# Fitting a nanobody to the helical face of Csm2

The helices at this site mix oily and aromatic side chains with charged ones. A binder has to cover the nonpolar surface without crowding it, and supply partners for any polar groups it takes out of water. The target was the CRISPR system Cms protein Csm2 from Peptoniphilus indolicus, possibly a single domain of it.

Target sequence: MISKLGYVDEAEKIIKNLSERKLLNTNQIRKILSKVSVIYEKAKRKTGNLTEQEKMDLQVLRAHLIYDSGRDEGVRRFVSEAKLVENIKEIGDSREKLLIFCGYMEALVAYHKYYLANKSN

Starting nanobody (VHH): QVQLQESGGGLVQAGGSLRLSCAASGTIDDLNAMGWYRQAPGKQREWVAGIGRLGLTNYADFVKGRFTISRDNAKNTVFLQMNSLKPEDTAVYYCNRLDLPSKKALGPWGKGTQVTVSS

Modelled complex:
């Protein structure tokens, strides 16, 4: 479950730990952000529980993450450490949780780019 | 190349409100975060607020809940709602692309928009 108040700090910790091993490249990060952005733009324009289409879009995202994890160790590690599959399942039909998940994803991507640009070793 | 135009500044009494706008043109391919900065006379430019493509926001400590950053991605526009304005908020306000964690501006500066808060 993603903490509404602490998810930015959690995202930083996750990426800092990942940066000590291996990070995703710029294209992989942009691909992930792009997929989430489509979901975010639709979701932010509505109120109430998630529509059936919005829930389906989340399951498609989940399937893409699982598929990419099977093909790339870096993606597998990123998805696993950030608990993305689990966090998507916990959204259910909650628009609030979906928007919190989008913020969490943005924080992960932001710190990933930061550490990628500022690699020390 | 992204070109940015700030607007919405003006003269307002302490306690008042202003809404600044930042209209972006051109292509924003890889970046997604936009921010507001300000520069008072004789001081260095300082970061005020940032917002990511997916709505993640962050604010400088001096904002203390008085300002709200928002964006309309369809119109490529970022806003800064400024409430409970104080004379120390008097500055030229600029928008720019930013790196969210470091708050570092990534592009060239525009002309900005003057905010003047009278006591």
């Amino acid at each position: 479950m993603i903490s509404k108040l602490g998810y930015v700090d959690e995202a930083e910790k996750i990426i800092k730990n990942l940066s000590e091993r291996k990070l995703l490249n710029t294209n992989q990060i942009r691909k992930i952000l792009s997929k989430v952005s489509v979901i975010y733009e639709k979701a932010k324009r509505k109120t109430g529980n998630l529509t059936e289409q919005e829930k389906m879009d989340l399951q498609v995202l989940r399937a893409h993450l699982i598929y990419d994890s099977g093909r790339d160790e870096g993606v597998r590690r990123f998805v696993s450490e950030a608990k993305l599959v689990e966090n998507i399942k916990e959204i259910g039909d909650s628009r609030e949780k979906l928007l919190i998940f989008c913020g969490y994803m943005e924080a992960l991507v932001a710190y990933h780019k930061y550490y990628l640009a500022n690699k020390s070793n | 190349q992204v070109q940015l135009q700030e607007s919405g500044g003006g003269l307002v009494q302490a306690g008042g409100s202003l809404r600044l706008s930042c209209a972006a043109s051109g292509t924003i391919d890889d970046l997604n975060a936009m921010g507001w900065y300000r520069q008072a006379p004789g001081k260095q430019r300082e970061w005020v607020a940032g917002i990511g493509r997916l709505g993640l926001t962050n604010y400088a400590d001096f904002v203390k809940g008085r300002f709200t950053i928002s964006r309309d991605n369809a119109k490529n526009t970022v806003f800064l709602q400024m409430n409970s304005l104080k004379p120390e908020d008097t500055a030229v306000y600029y928008c720019n692309r930013l790196d969210l964690p470091s708050k570092k501006a990534l592009g060239p500066w525009g002309k900005g928009t003057q905010v003047t808060v009278s006591s």

Numbering runs sequentially along each chain, not by an antibody scheme. Structures and outcomes alike were computational, with a prediction rather than an assay deciding each comparison. At each step, a script edited the working design, the best nanobody so far.

## 1. N32I and L54H

The binder's N32, in CDR1, grazed target K113. Its L54, in CDR2, lay against target L33, V36, S37, Y40, C102 and E106.

The variant seemed, in the prediction, to bind about as strongly as the working design, and was not kept. I32 still grazed K113. H54 lost V36, Y40 and C102 but hydrogen-bonded to S37 and E106, while the binder's backbone gained bonds to target Y7. Polar gains may have offset lost packing.

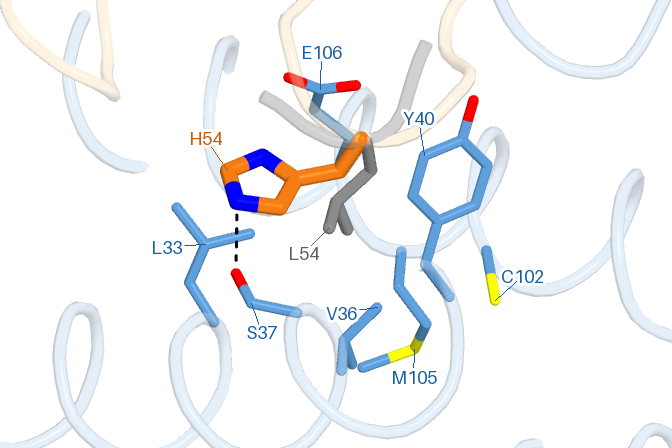
L54H near target L33, S37, Y40 and E106, with the old side chain gray, the new one orange and target residues blue. Throughout, dashed lines are the polar contacts of just the one model drawn; the discussion ignores those that don't recur across predictions.

## 2. L56M and P101A

L56, in CDR2, touched target Y7, E106 and A107. P101, in CDR3, rested on target A110, Y111 and Y114.

This pair was a clear winner, with far stronger predicted binding, and became the working design. M56 traded Y7 for V8 and G103, the binder's T57 backbone bonded to Y7, and A101 kept both tyrosines. Flexible, unbranched methionine may have fitted the helical surface better, though neither edit was tested alone.

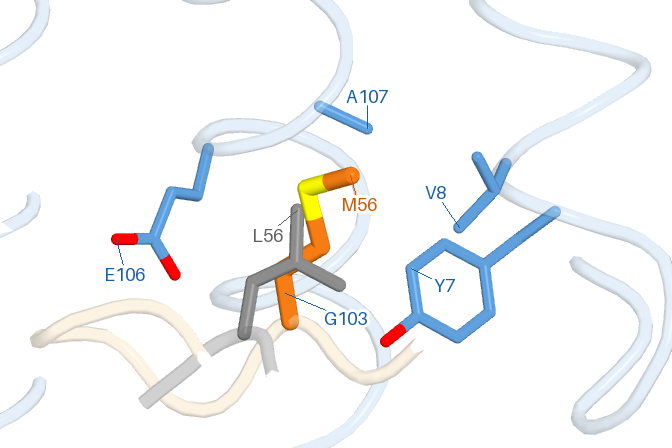
L56M beside target Y7, V8, G103, E106 and A107.

## 3. R53K and S102A

In the working design, CDR2's R53 formed a salt bridge with target E41, and CDR3's S102 brushed target Y114.

The variant was a worse binder in the prediction and was dropped. K53 kept a backbone bond to target E106 but missed E41, while A102 still brushed Y114. Losing the salt bridge may have contributed.

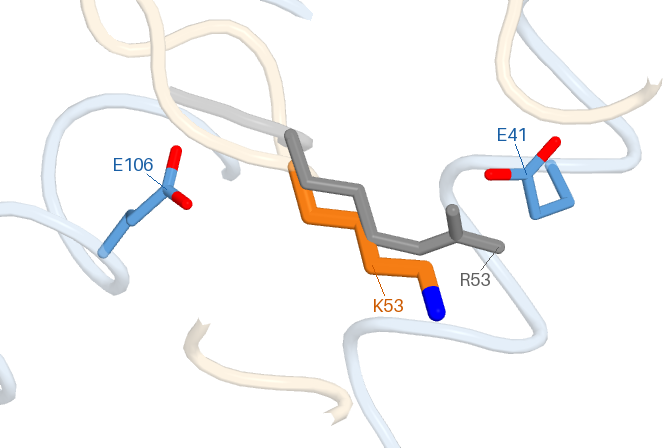
R53K with target E41 and E106.

## 4. R53K and L54V

R53 again started out paired with target E41, and L54 touched target L33, S37, Y40 and E106.

Predicted affinity increased, and both edits were carried forward. K53 lost the salt bridge, but V54 added target V36 and C102 to leucine's contacts. The compact valine probably seated more snugly and was the likelier contributor, since R53K had also appeared in the previous loss.

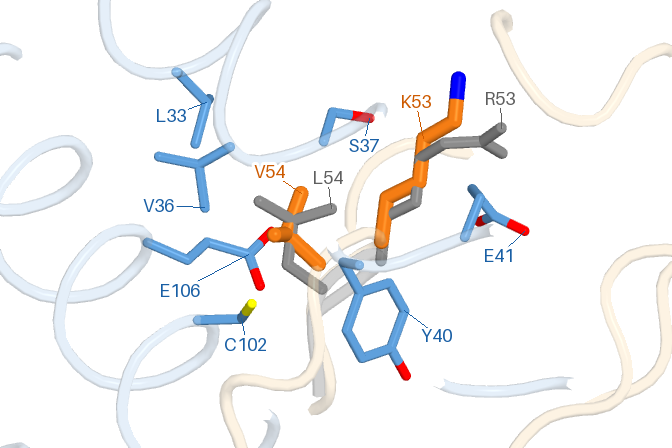
L54V and R53K among target L33, V36, Y40, E41, C102 and E106.

## 5. M56L and N58L

M56 covered target V8, G103, E106 and A107, and its CDR2 neighbor N58 also touched V8.

The binder ended up with far worse predicted binding. L58 kept V8, but L56 exchanged V8 and G103 for Y7, and the binder's T57 lost its backbone bond to Y7. This reversed changes seen in step 2, suggesting that shape mattered at 56 beyond hydrophobicity.

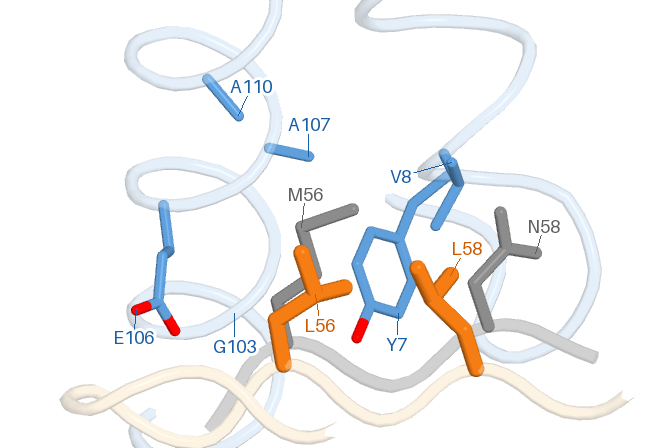
M56L and N58L near target Y7, V8, G103 and A107.

## 6. N32D and M56L

N32 had no stable contact, while M56 spanned target V8, G103, E106 and A107.

It seemed from the modelling that this variant bound less strongly than the working design. Binder D32 and D29 formed salt bridges with target K113 and R30, respectively, but L56 again lost V8 and G103, and the T57 bond disappeared. The new charge pairs may have cushioned the loss of methionine.

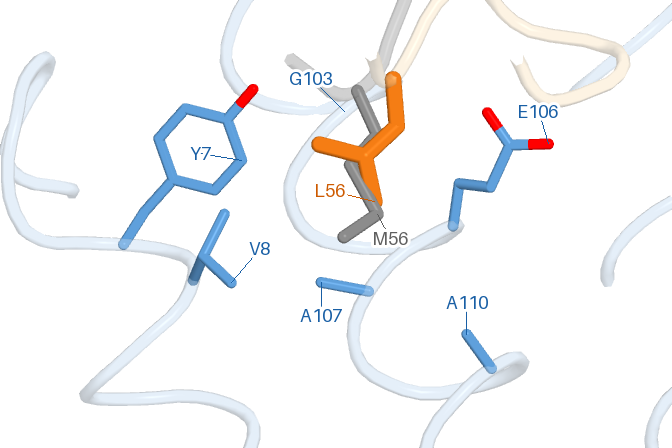
M56L with target Y7, V8, G103, E106 and A107.

## 7. A33G and K53R

A33, in CDR1, made no lasting contact, and K53 bonded to target E106 through its backbone.

This pair was a winner for predicted binding and became the working design. Neither position gained a contact, and R53 did not recover E41. Elsewhere, binder D29 paired with target R30, and binder L31 settled against R30 and K113. Glycine may have let CDR1 rearrange, but its effect was not isolated.

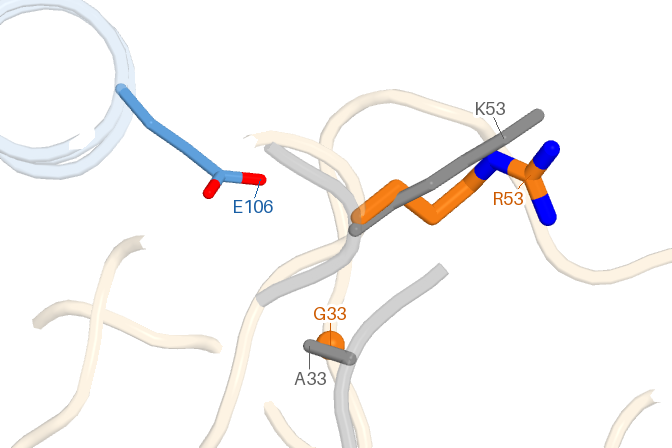
K53R and A33G, with target E106.

## 8. G55W and T57S

In CDR2, G55 made backbone hydrogen bonds to target Y7 and E106, and T57 made one to Y7.

The variant was a far worse binder by prediction, with no reliable placement on the target. There were no contacts to interpret, though tryptophan plausibly crowded a spot where the backbone approached closely.

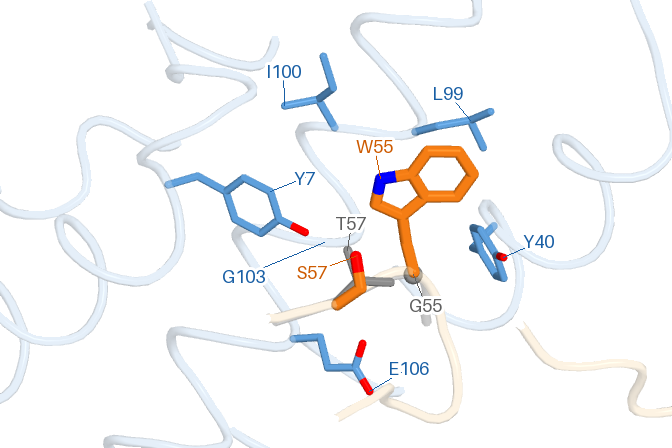
G55W and T57S near target Y7, Y40, G103 and E106.

## 9. G55N and A101R

G55 held target Y7 and E106 through its backbone, and A101 sat against target Y111 and Y114.

Predicted affinity fell sharply, and the complex could not be modelled with confidence. Either edit could have been responsible, since both added bulk and polarity where a small residue had fitted.

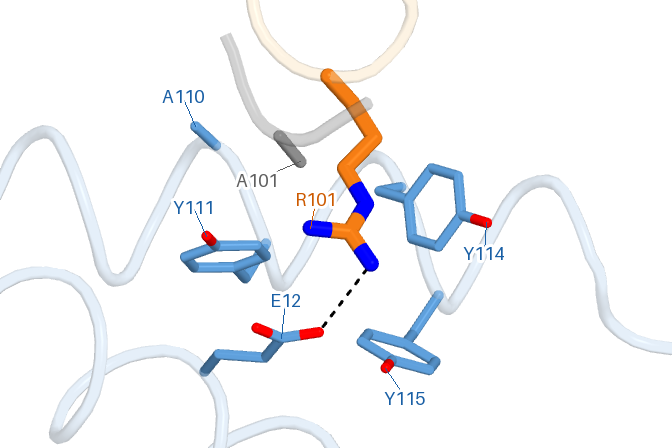
A101R near target A110, Y111 and Y114.

## 10. D29A and G55N

CDR1's D29 formed the salt bridge to target R30, and G55 bonded to target Y7 and E106.

With these edits, the binder was expected to bind worse. N55 kept the backbone bonds and reached target Y40 and L99, but the CDR1 contacts with R30 and K113 vanished, a likely cost. Because G55N still allowed a defined complex here, A101R probably contributed to the larger loss in step 9.

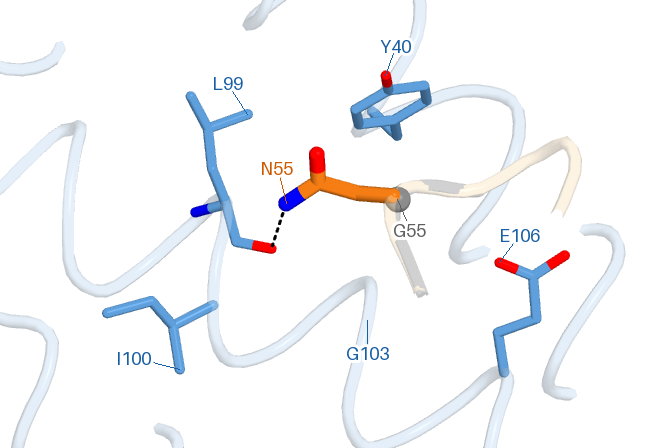
G55N beside target Y40, L99, G103 and E106.

## 11. G55H and T57Y

G55 and T57 both bonded to target Y7 through the backbone, and G55 also held E106.

The modelled variant seemed to bind far less strongly. H55 kept its backbone bonds and added target Y40, L99 and C102, but Y57 only skimmed Y7. Binder V54 lost target V36, and M56 lost G103, suggesting that the larger residues displaced their neighbors.

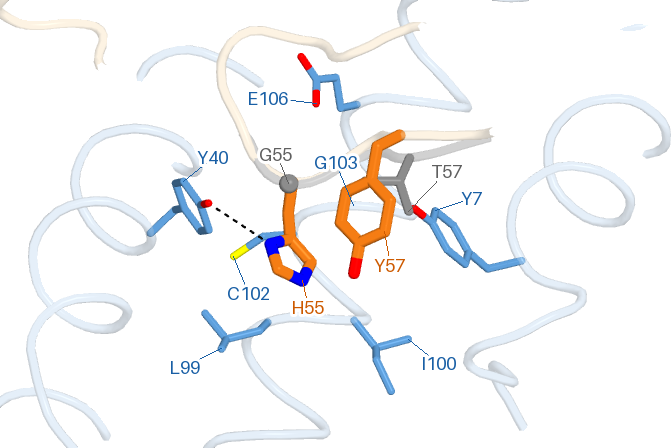
G55H and T57Y with target Y7, Y40, L99, C102 and E106.

## 12. G52Y and V54Y

CDR2's G52 lay at the edge of target E106, while V54 nestled among target L33, V36, S37, Y40, C102 and E106.

This pair was a heavy loser for predicted binding and gave no trustworthy bound arrangement. Two tyrosines were probably more than the space could hold.

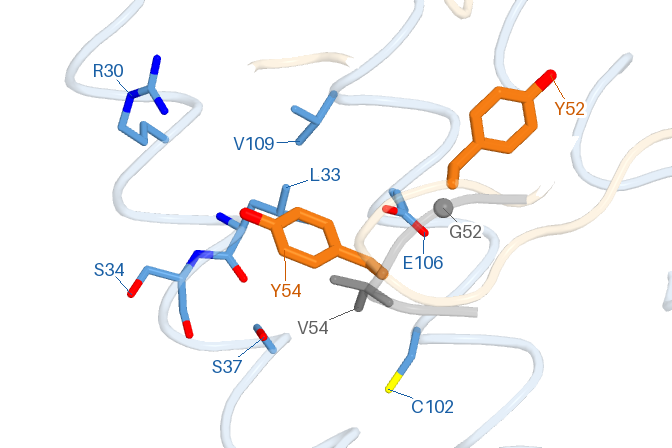
V54Y and G52Y overlaid on the working design's pose, near target L33, S37, C102 and E106.

## 13. D30M and G52N

CDR1's D30 lightly touched target R30, L33 and E106, and G52 grazed E106.

The variant was predicted to be a far worse binder, and its position was again uncertain. Both replacements of G52 had ended this way, hinting at little room for a side chain, although each came with another edit.

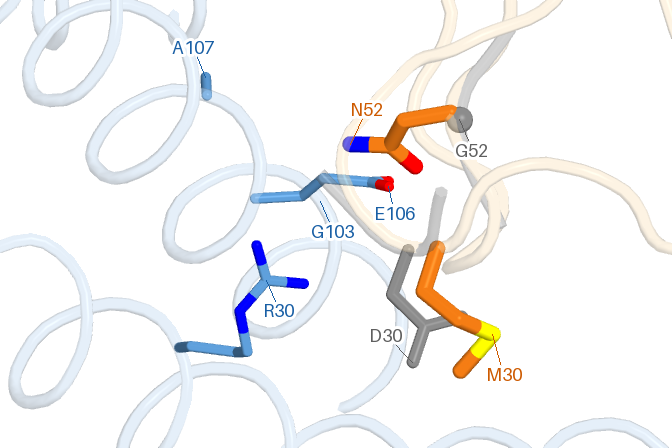
D30M and G52N overlaid on the working design's pose, near target R30, G103 and E106.

## 14. V54F and M56L

V54 filled the patch around target V36 and C102, and M56 reached target V8 and G103.

Computed affinity decreased steeply. F54 lost V36 and C102, and L56 retained only target E106 and A107. Phenylalanine was apparently too large to sit as valine had, while leucine repeated its earlier shortfall.

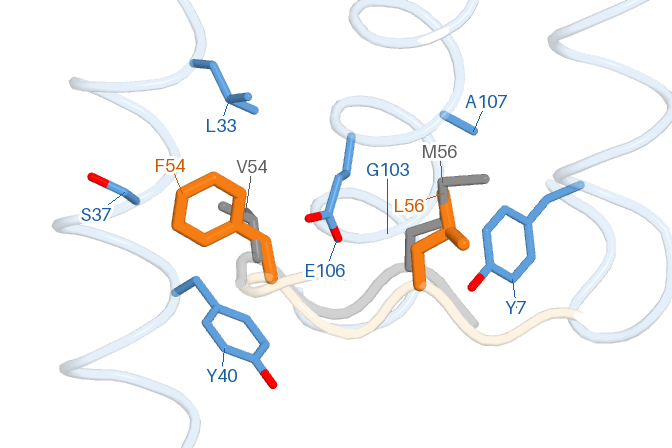
V54F and M56L with target L33, Y40, G103, E106 and A107.

## 15. M56I and L100I

M56 touched target V8, G103, E106 and A107, and CDR3's L100 lay on target E106 and A110.

As for these isoleucines, they left predicted binding far worse. I100 kept both partners, and I56 lost only G103. Branching near the backbone may have spoiled the fit, but such small contact changes did not explain the size of the drop.

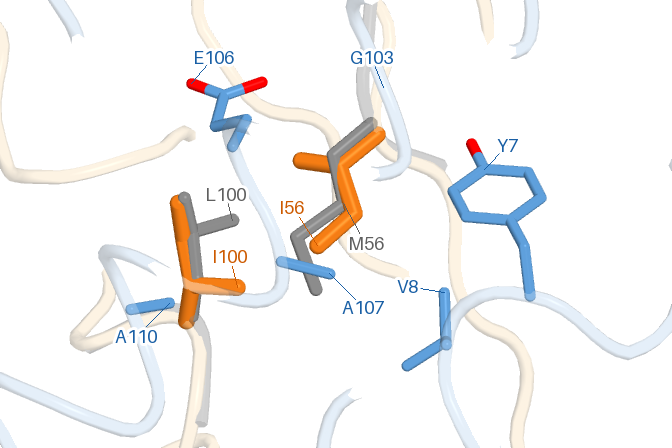
M56I and L100I near target V8, G103, E106 and A110.

## 16. D30E and A101L

D30 sat loosely by target R30, L33 and E106, and A101 touched target Y111 and Y114.

The prediction suggested far weaker binding than the working design's. E30 merely grazed E106. L101 added target A110, but binder D99 lost its salt bridge to target K113, and binder S102 came away from Y114. The larger residue may have pushed CDR3 out of place.

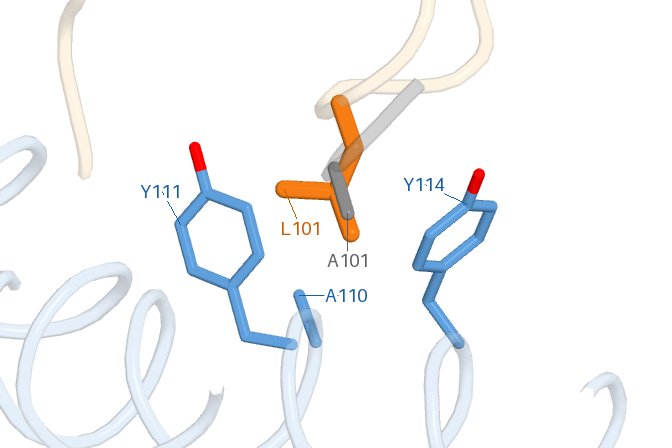
A101L against target A110, Y111 and Y114.

## 17. N32Y and V54F

N32 hydrogen-bonded to target K113, and V54 occupied the patch including target V36 and C102.

This pair lost by a wide margin in predicted binding. Y32 leaned on K113 without the hydrogen bond, and F54 again missed V36 and C102. Both changes plausibly contributed.

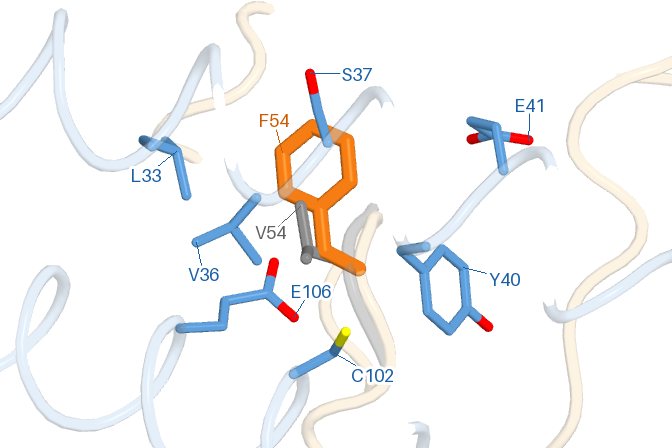
V54F among target L33, V36, Y40, C102 and E106.

## What the target favors

The best design came from step 7 and carried A33G, L54V, L56M and P101A. Its interface was modelled with confidence, and its predicted binding was far better than the start's.

Final nanobody: QVQLQESGGGLVQAGGSLRLSCAASGTIDDLNGMGWYRQAPGKQREWVAGIGRVGMTNYADFVKGRFTISRDNAKNTVFLQMNSLKPEDTAVYYCNRLDLASKKALGPWGKGTQVTVSS

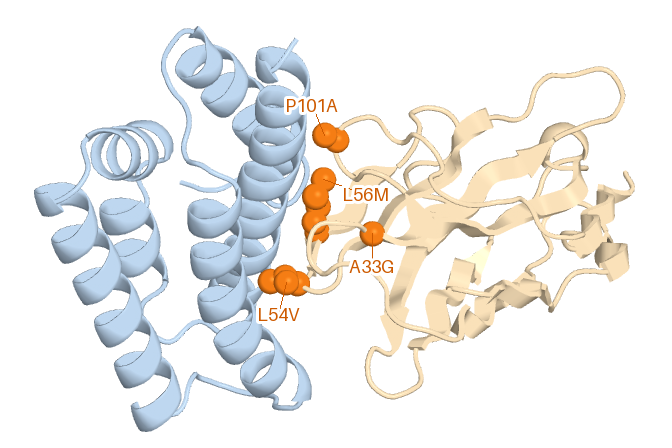
The final complex, with the target pale blue, the binder pale orange and side chains that differ from the start as orange spheres.

The predictions favored a close-fitting CDR2, with backbone bonds from binder residues 53 to 56 to target E106, and from 55 and 57 to Y7. Position 54 did best with compact valine, reaching target V36 and C102. Position 56 did best with methionine, spanning target V8, G103, E106 and A107. Positions 52 and 55 were best left as glycine.

In CDR3, the favored design placed leucine at 100 against target A110 and small alanine at 101 against Y111 and Y114. Around this core, binder D29 and D99 paired with target R30 and K113, supported by binder L31 and N32.

The predictions argued against phenylalanine or tyrosine at 54, branched residues at 56, any side chain at 52 or 55, and bulk at 101. Because edits came in pairs, these preferences remained inferences, but extra contacts from a larger residue repeatedly failed to make up for those lost nearby.